# Substitutions in a minibinder against an Aeromicrobium SseB N-terminal domain protein

The target is an SseB protein N-terminal domain-containing protein from Aeromicrobium.

Target sequence: MSGGEGQERSLAEPAFPGDDGQIDPALAGVMGGELVDVLSRYGTARVFVPVVAVLTSDPQTALTEGDKGADMAAVLMTGADGRQALLTFTSVAAMQRWNPRARPVPVYGRDAARSARAEGATALLVDLGSPEFCVVETADLEHIADEDVLVRTETGTAWVTPR

Starting minibinder sequence: QSEEENDFAFAYNYLLEEAKQSGEDYKIKAEMRELEDGSYEVKIELFVEGELVFSQSFKTKNKKAAERLLRFLQ

Here is the predicted structure of the unmutated complex.
Amino acid sequence: MSGGEGQERSLAEPAFPGDDGQIDPALAGVMGGELVDVLSRYGTARVFVPVVAVLTSDPQTALTEGDKGADMAAVLMTGADGRQALLTFTSVAAMQRWNPRARPVPVYGRDAARSARAEGATALLVDLGSPEFCVVETADLEHIADEDVLVRTETGTAWVTPR
Amino acid sequence: QSEEENDFAFAYNYLLEEAKQSGEDYKIKAEMRELEDGSYEVKIELFVEGELVFSQSFKTKNKKAAERLLRFLQ
Repeated sequence: MSGGEGQERSLAEPAFPGDDGQIDPALAGVMGGELVDVLSRYGTARVFVPVVAVLTSDPQTALTEGDKGADMAAVLMTGADGRQALLTFTSVAAMQRWNPRARPVPVYGRDAARSARAEGATALLVDLGSPEFCVVETADLEHIADEDVLVRTETGTAWVTPR
Repeated sequence: QSEEENDFAFAYNYLLEEAKQSGEDYKIKAEMRELEDGSYEVKIELFVEGELVFSQSFKTKNKKAAERLLRFLQ
């Protein structure tokens, strides 16, 4: 039964051993360029999700859970119509330019997309605040979350579901 | 740069979520303009009850990325 190990992770195990916080080489040459080149690499690249202590409406809970007991929450950005986007960063440096206090949590881009979907977000923002930023809109987010593969076709690109 | 970096990340989310929880009216204004060097400046403002409470800008060479961000924010 090989299917469970890739989806199950102990907090005691380092998710990305030896990670120096630098941009994944798969993304380094394509950020700031064509979106399709980012999309085709994002799902399997390591990115960072910024997390902060949960802001709660229950002051008693906030007081009793402090840093040791607080859940850490991914940072969402809300648009004018209430849609939300998950912030992600390709490097610790990119995140620090955005917010030096946020805790960088390394994840694969596909897992960032799944987290965004689970939070009800409809987009991913990548490297917001940097000149190389991009926006992953809903259709592409869903494909990345489903681990579809972006391939070239005779007329352009298409998402395909591997079997 | 230092305090504005913190303000962008913390203040935007904090102020917007406080306004939503309190039932206050809010408005997000985002715009872009082309600079003389051919790059674009993206400016994001948050108004709560008609008062400007957050403003931040940054530059990009990628017009389409800026347009997608504006489309999401507005």

All structures and effects on binding described here are computed, not measured.

## E4A

The E4A mutant ranks about level with the starting design. Binder position 4 lies in the N-terminal loop, and neither glutamate nor alanine makes a lasting contact with the target. Binder A9 loses its contact with target N99 at no evident cost. The starting design remains the parent sequence, meaning the best design so far, from which the next mutant is made and against which it is compared.

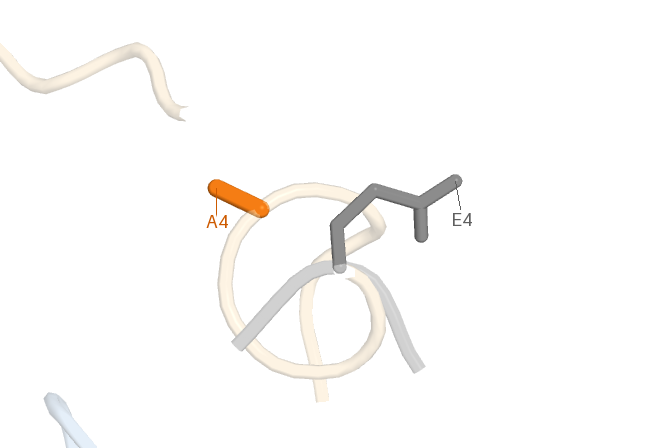
Close-up of E4A, with no target residue near enough to draw; in the close-ups, the old side chain is gray, the new one orange and target residues blue. Here and below, any dashes link polar atoms that lie close in one sampled model; the discussion ignores those that don't recur across predictions.

## L16K + L69F

L16K + L69F is predicted to be severely damaging. In the parent sequence, binder L16 in helix 1 rests against target T78, while binder L69 in helix 2 meets a hydrophobic patch formed by target L125, L128 and F133. The mutant cannot be placed reliably on the target, so its contacts are unknown. Lysine brings a charge to a packing position and phenylalanine may be too bulky for the space leucine fills, but either substitution could be responsible. Neither is kept.

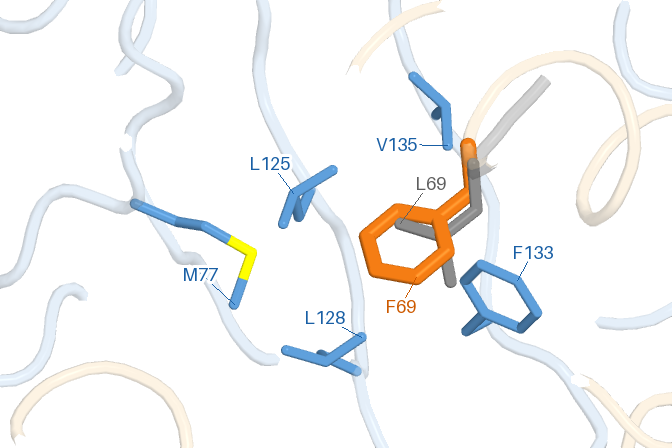
L69F with target residues M77, L125, L128, F133 and V135.

## F58W

The F58W mutant ranks far higher than the parent sequence. From strand 3 of the binder, phenylalanine contacts target L128, G129 and F133. Tryptophan keeps L128, gives up the other two and reaches target M77, while binder A9 loses its contact with target N99. The larger indole ring plausibly bridges the nonpolar side chains of M77 and L128, filling the interface better than a phenyl ring does. Because it is the only substitution, the gain can be assigned to F58W, and this mutant becomes the parent sequence.

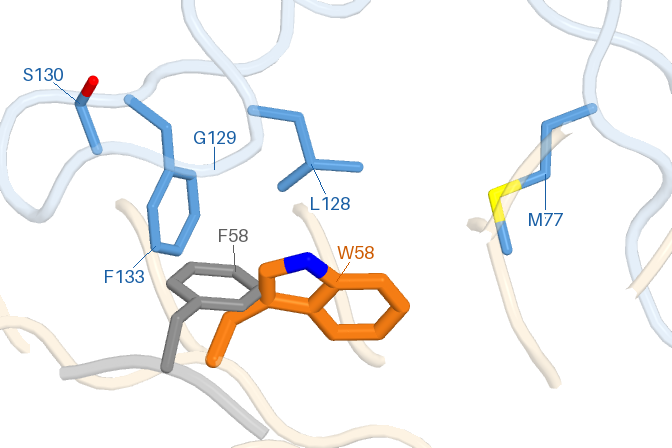
F58W with target residues M77, L128, G129, S130 and F133.

## T60F

T60F is strongly disfavored by the calculation. Binder T60, also in strand 3, forms a hydrogen bond to the backbone of target P131 and lies against target F133. Phenylalanine has no hydroxyl for that bond, and its ring may crowd the target loop. The mutant has no dependable bound model in which to distinguish these explanations. T60 is retained.

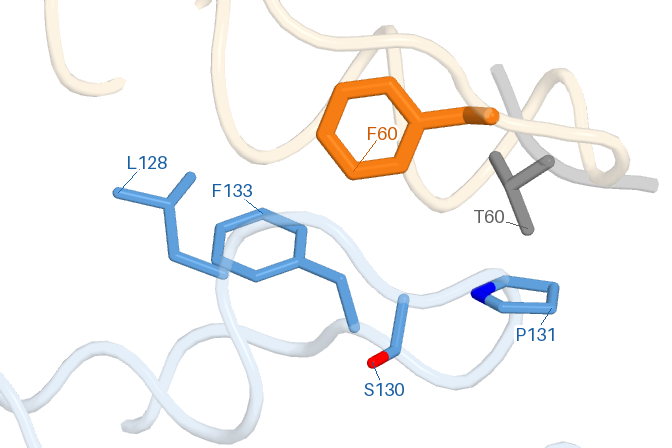
T60F beside target residues L128, S130, P131 and F133.

## F72Q

With F72Q, the design ranks far lower. Binder F72 in helix 2 sits among target M77, G79, R83, Q84, A85, A123 and L125, and its backbone forms a hydrogen bond with R83. No trustworthy binding arrangement emerges for the mutant. Glutamine could in principle keep the backbone bond, so the likelier problem is the exchange of a rigid, nonpolar ring for a flexible amide that is costly to bury. The parent sequence is unchanged.

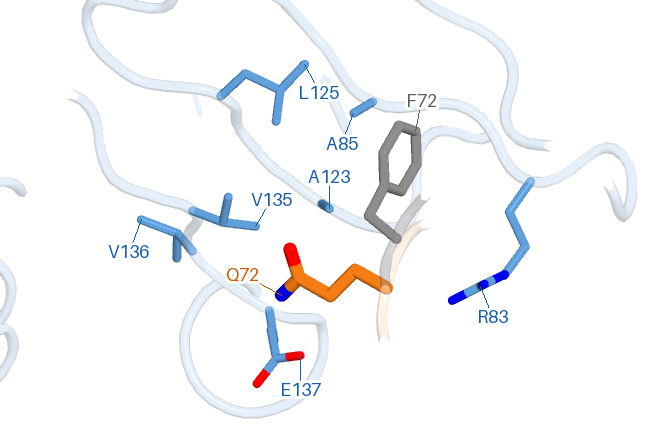
F72Q, overlaid on the parent pose, with target residues including R83, A85, A123, L125 and V135.

## F8L + R68Y

The F8L + R68Y mutant ranks lower than the parent sequence. Binder F8 in helix 1 contacts target M77, W98 and L128, whereas the smaller leucine holds no persistent contact. In helix 2, binder R68 lies against target L35, V135 and E137; tyrosine keeps the last two and trades L35 for A123.

The binder also shifts on the target. Its K61 gains packing and a backbone hydrogen bond with target P131, and its N62 switches hydrogen-bond partner from the backbone of target G33 to that of F133. Binder Y12 and L69 lose contact with target M77 and L128, respectively. Poorer coverage of these hydrophobic residues may explain the decline, although the two substitutions cannot be judged separately. Both are discarded.

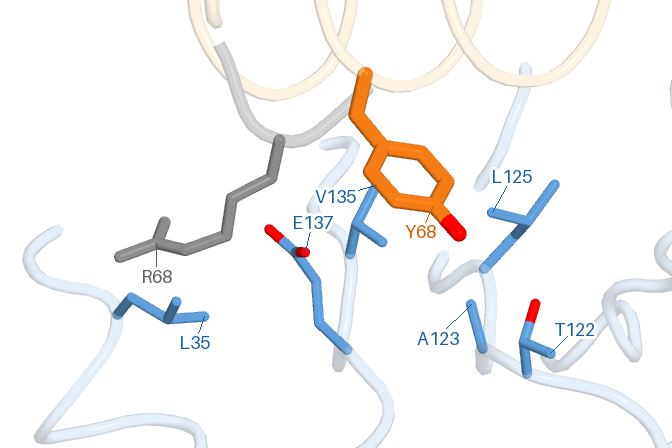
R68Y with target residues L35, T122, A123, L125, V135 and E137.

## T60V

The calculation disfavors T60V, though less severely than T60F. Valine is close to threonine in size and still contacts target F133, but it cannot form the side-chain hydrogen bond to the backbone of target P131. Binder K61 gains packing and a backbone hydrogen bond with P131, plus a salt bridge with target E132, while binder L69 loses target L128 and V135. The new contacts evidently do not compensate. Together, the two mutants at position 60 suggest that the hydroxyl is useful and that extra bulk carries a further penalty. Threonine stays.

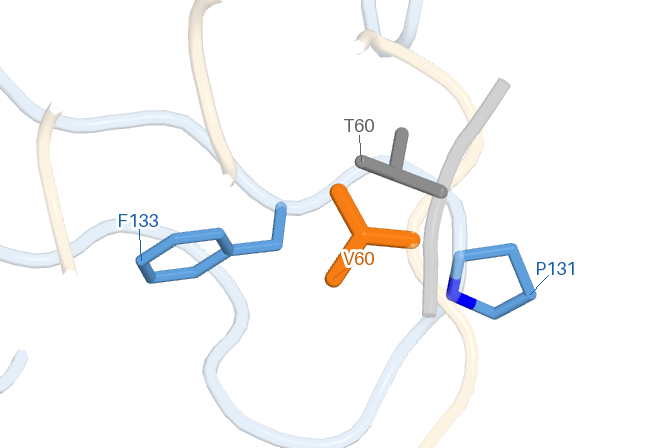
T60V beside target residues P131 and F133.

## Y12I + F72E

Combining Y12I + F72E gives a mutant that ranks far lower. Binder Y12 in helix 1 lies against target M77 and T78 and forms a hydrogen bond to the T78 backbone, which an isoleucine side chain cannot do. Glutamate at binder position 72 would put a charge into the largely nonpolar site occupied by phenylalanine. The mutant's position on the target is too uncertain to assign contacts. In light of F72Q, losing the ring could be enough to explain the result, leaving the effect of Y12I unresolved. Neither substitution is carried forward.

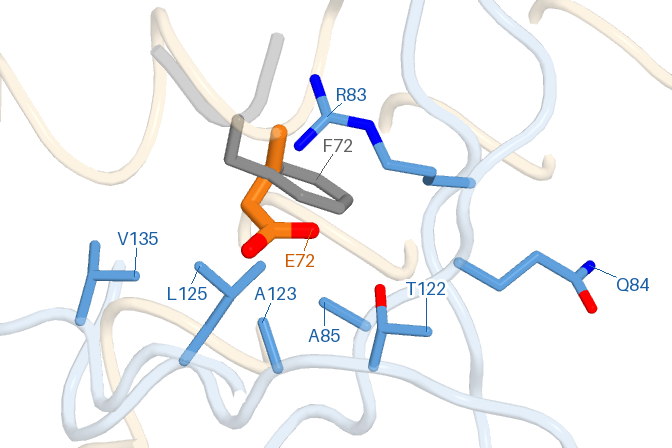
F72E, overlaid on the parent pose, with target residues including R83, Q84, A85, A123 and L125.

## N13R

N13R is predicted to be tolerated, with little change in rank. Binder N13 in helix 1 forms a hydrogen bond to the backbone of target L76. Arginine loses this bond and only grazes target L76 and Q84, and binder A9 loses contact with target W98. The asparagine's hydrogen bond therefore appears dispensable, but arginine offers no advantage and is not adopted.

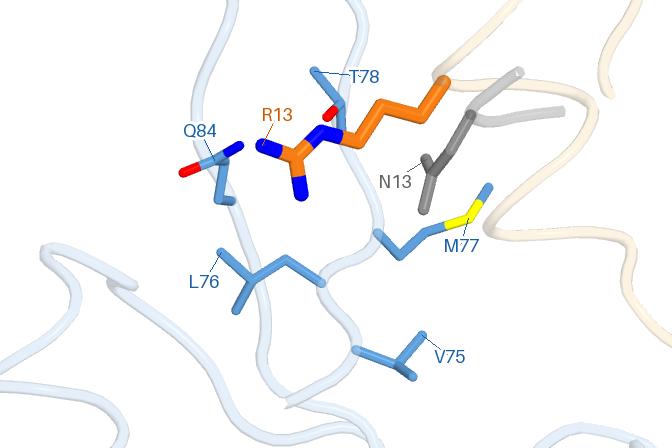
N13R with target residues V75, L76, M77, T78 and Q84.

## F72Y

F72Y is predicted to be damaging, though less so than F72Q. Tyrosine keeps the backbone hydrogen bond to target R83 and the packing against target R83, Q84, A85 and A123, and it adds hydrogen bonds to the backbone of Q84 and A85. However, it no longer contacts target M77, G79 or L125. Elsewhere, binder R68 gains a salt bridge with target E137, and binder N62 loses its hydrogen bond to target G33. Accommodating the hydroxyl probably draws the ring away from nonpolar partners that matter more than the added polar bonds. The parent sequence keeps F72.

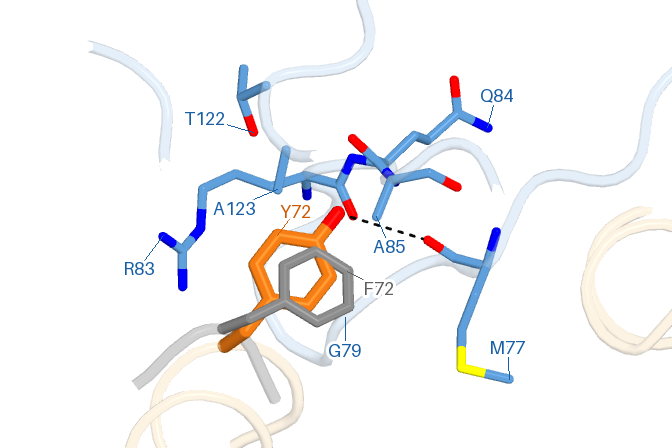
F72Y with target residues including M77, G79, R83, Q84, A85 and A123.

## L16G + L69K

The L16G + L69K mutant is heavily disfavored by the calculation. Glycine removes the binder side chain that meets target T78 and may also destabilize helix 1. Lysine at binder position 69 introduces a charge where leucine contacts the hydrophobic target residues L128, F133 and V135. Either change could be harmful, and no credible model of the complex is available to show which dominates. Both leucines are retained.

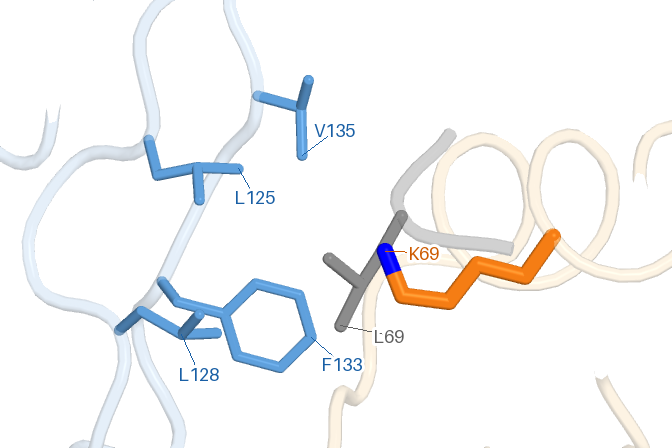
L69K, overlaid on the parent pose, with target residues L125, L128, F133 and V135.

## N6G + N13E

N6G + N13E is predicted to be advantageous. Binder N6, in the N-terminal loop, contacts target R97 and W98 and forms a hydrogen bond to the R97 backbone; glycine only brushes target W98, N99 and P100. At binder position 13, glutamate gives up the asparagine's hydrogen bond to target L76. It instead lies along target L76, M77 and T78 and forms hydrogen bonds to both the backbone and the side chain of T78.

Glutamate is one methylene longer than asparagine, and its carboxylate can accept hydrogen bonds from a backbone amide and a threonine hydroxyl, which plausibly suits this strand of the target. Glycine may also let the binder loop relax, so neither substitution can be credited alone. The double mutant becomes the parent sequence.

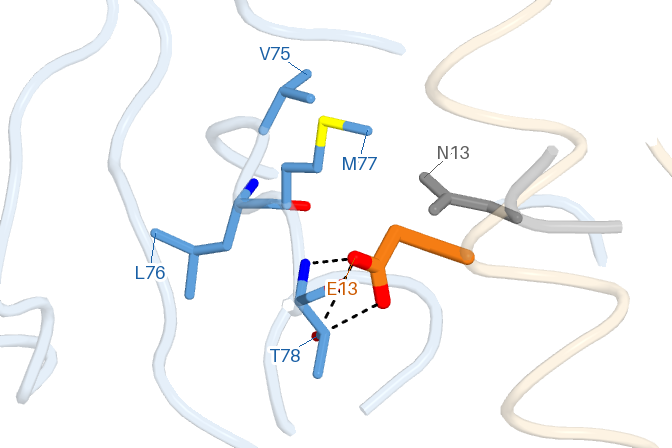
N13E with target residues V75, L76, M77 and T78.

## I44K + L69E

The I44K + L69E mutant ranks far below the new parent sequence. Binder I44 in strand 2 makes only marginal contact with target M77, while binder L69 sits against target L128, F133 and V135. How the mutant would sit on the target cannot be established. A carboxylate is probably a poor match for that hydrophobic patch, and lysine at position 44 might disturb the binder's own core. Each mutant that replaces L69 fares badly, which points to a need for leucine, but each also carries a second substitution. This pair is dropped.

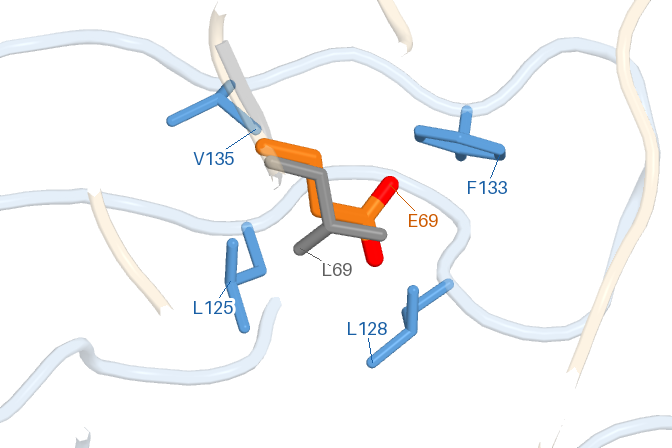
L69E, overlaid on the parent pose, with target residues L125, L128, F133 and V135.

## E5S

E5S leaves the rank essentially unchanged. In the parent sequence, binder E5 in the N-terminal loop has no stable contact with the target. Serine lightly touches target R97 and W98, and binder Y12 gains packing against target T78. These adjustments bring no clear predicted benefit, and E5 is kept.

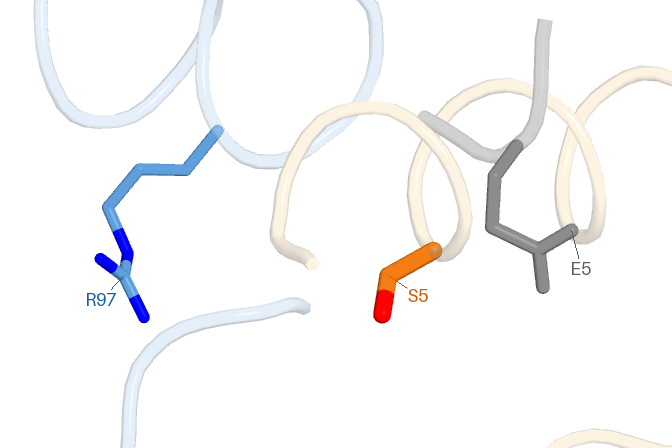
E5S with target residue R97, the parent binder overlaid on the mutant's pose.

## A11R

The calculation neither favors nor disfavors A11R. Although binder position 11 adjoins the interface residue Y12 in helix 1, neither alanine nor arginine engages the target consistently. The side chain probably points away from the interface, where a long, charged group can be accommodated. The parent sequence stays as it is.

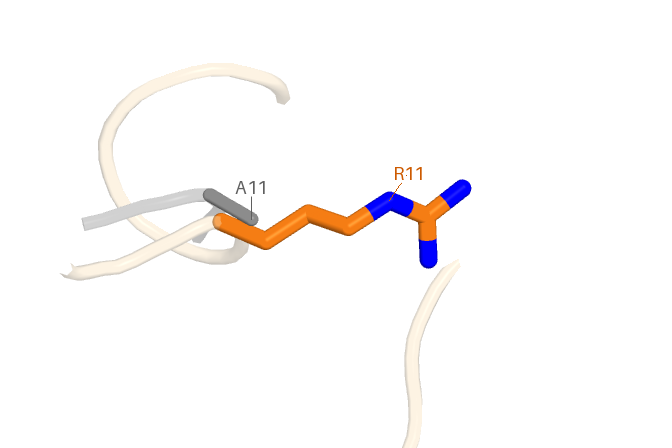
Close-up of A11R, with no target residue near enough to draw.

## K59R

K59R is predicted to be tolerated, ranking alongside the parent sequence. Binder K59 in strand 3 skims target S130, P131 and F133, and arginine makes similarly slight contact with the last two. Side chains alternate between the faces of a strand, so position 59 probably points away from the surface that binder W58 and T60 engage. The substitution preserves the positive charge and is not carried forward.

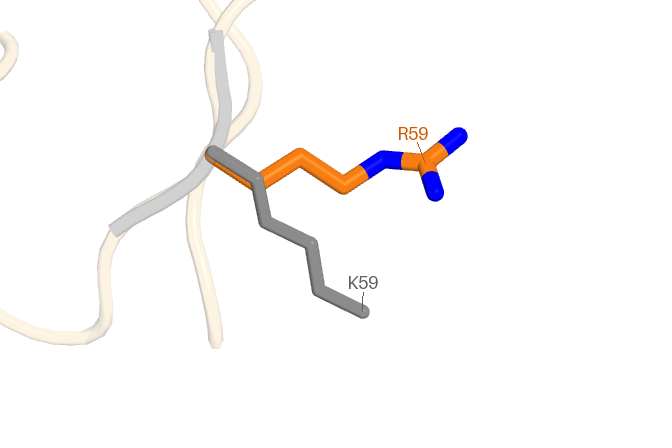
Close-up of K59R, with no target residue within drawing range.

## The final design and what the target favors

The best design overall carries N6G + N13E + F58W. It ranks far higher than the starting design, and its interface is predicted with confidence.

Final minibinder sequence: QSEEEGDFAFAYEYLLEEAKQSGEDYKIKAEMRELEDGSYEVKIELFVEGELVFSQSWKTKNKKAAERLLRFLQ

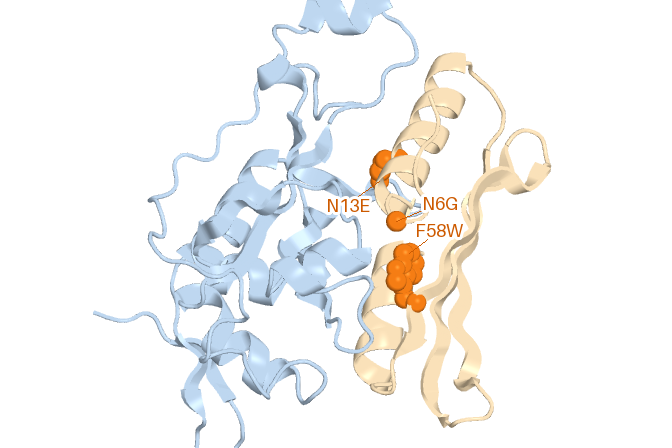
The whole final complex, with the target in pale blue, the binder in pale orange and the side chains that differ from the start as orange spheres.

The predictions favor a binder that covers the target's hydrophobic surface around M77, L125, L128, F133 and V135 with well-fitting nonpolar side chains. The clearest evidence is for tryptophan at binder position 58, spanning target M77 and L128, and for phenylalanine at position 72, where even tyrosine ranks lower. Binder L69, F8, Y12 and L16 also appear worth preserving, although that evidence comes only from double mutants.

Around this core, the predictions favor polar groups that pair with the target without displacing the packing. Binder position 60 suits threonine, which is small and bonds to the backbone of target P131. Glutamate at position 13 bonds to target T78 and is favored in combination with glycine at position 6. The substitutions tried at binder positions 4, 5, 11 and 59, which have little or no contact with the target, make little difference.

The calculations argue against polar or charged side chains at binder position 72, against bulk or loss of the hydroxyl at position 60 and, less directly, against charge or an aromatic ring at position 69. In these models, extra hydrogen bonds and salt bridges do not make up for lost hydrophobic packing.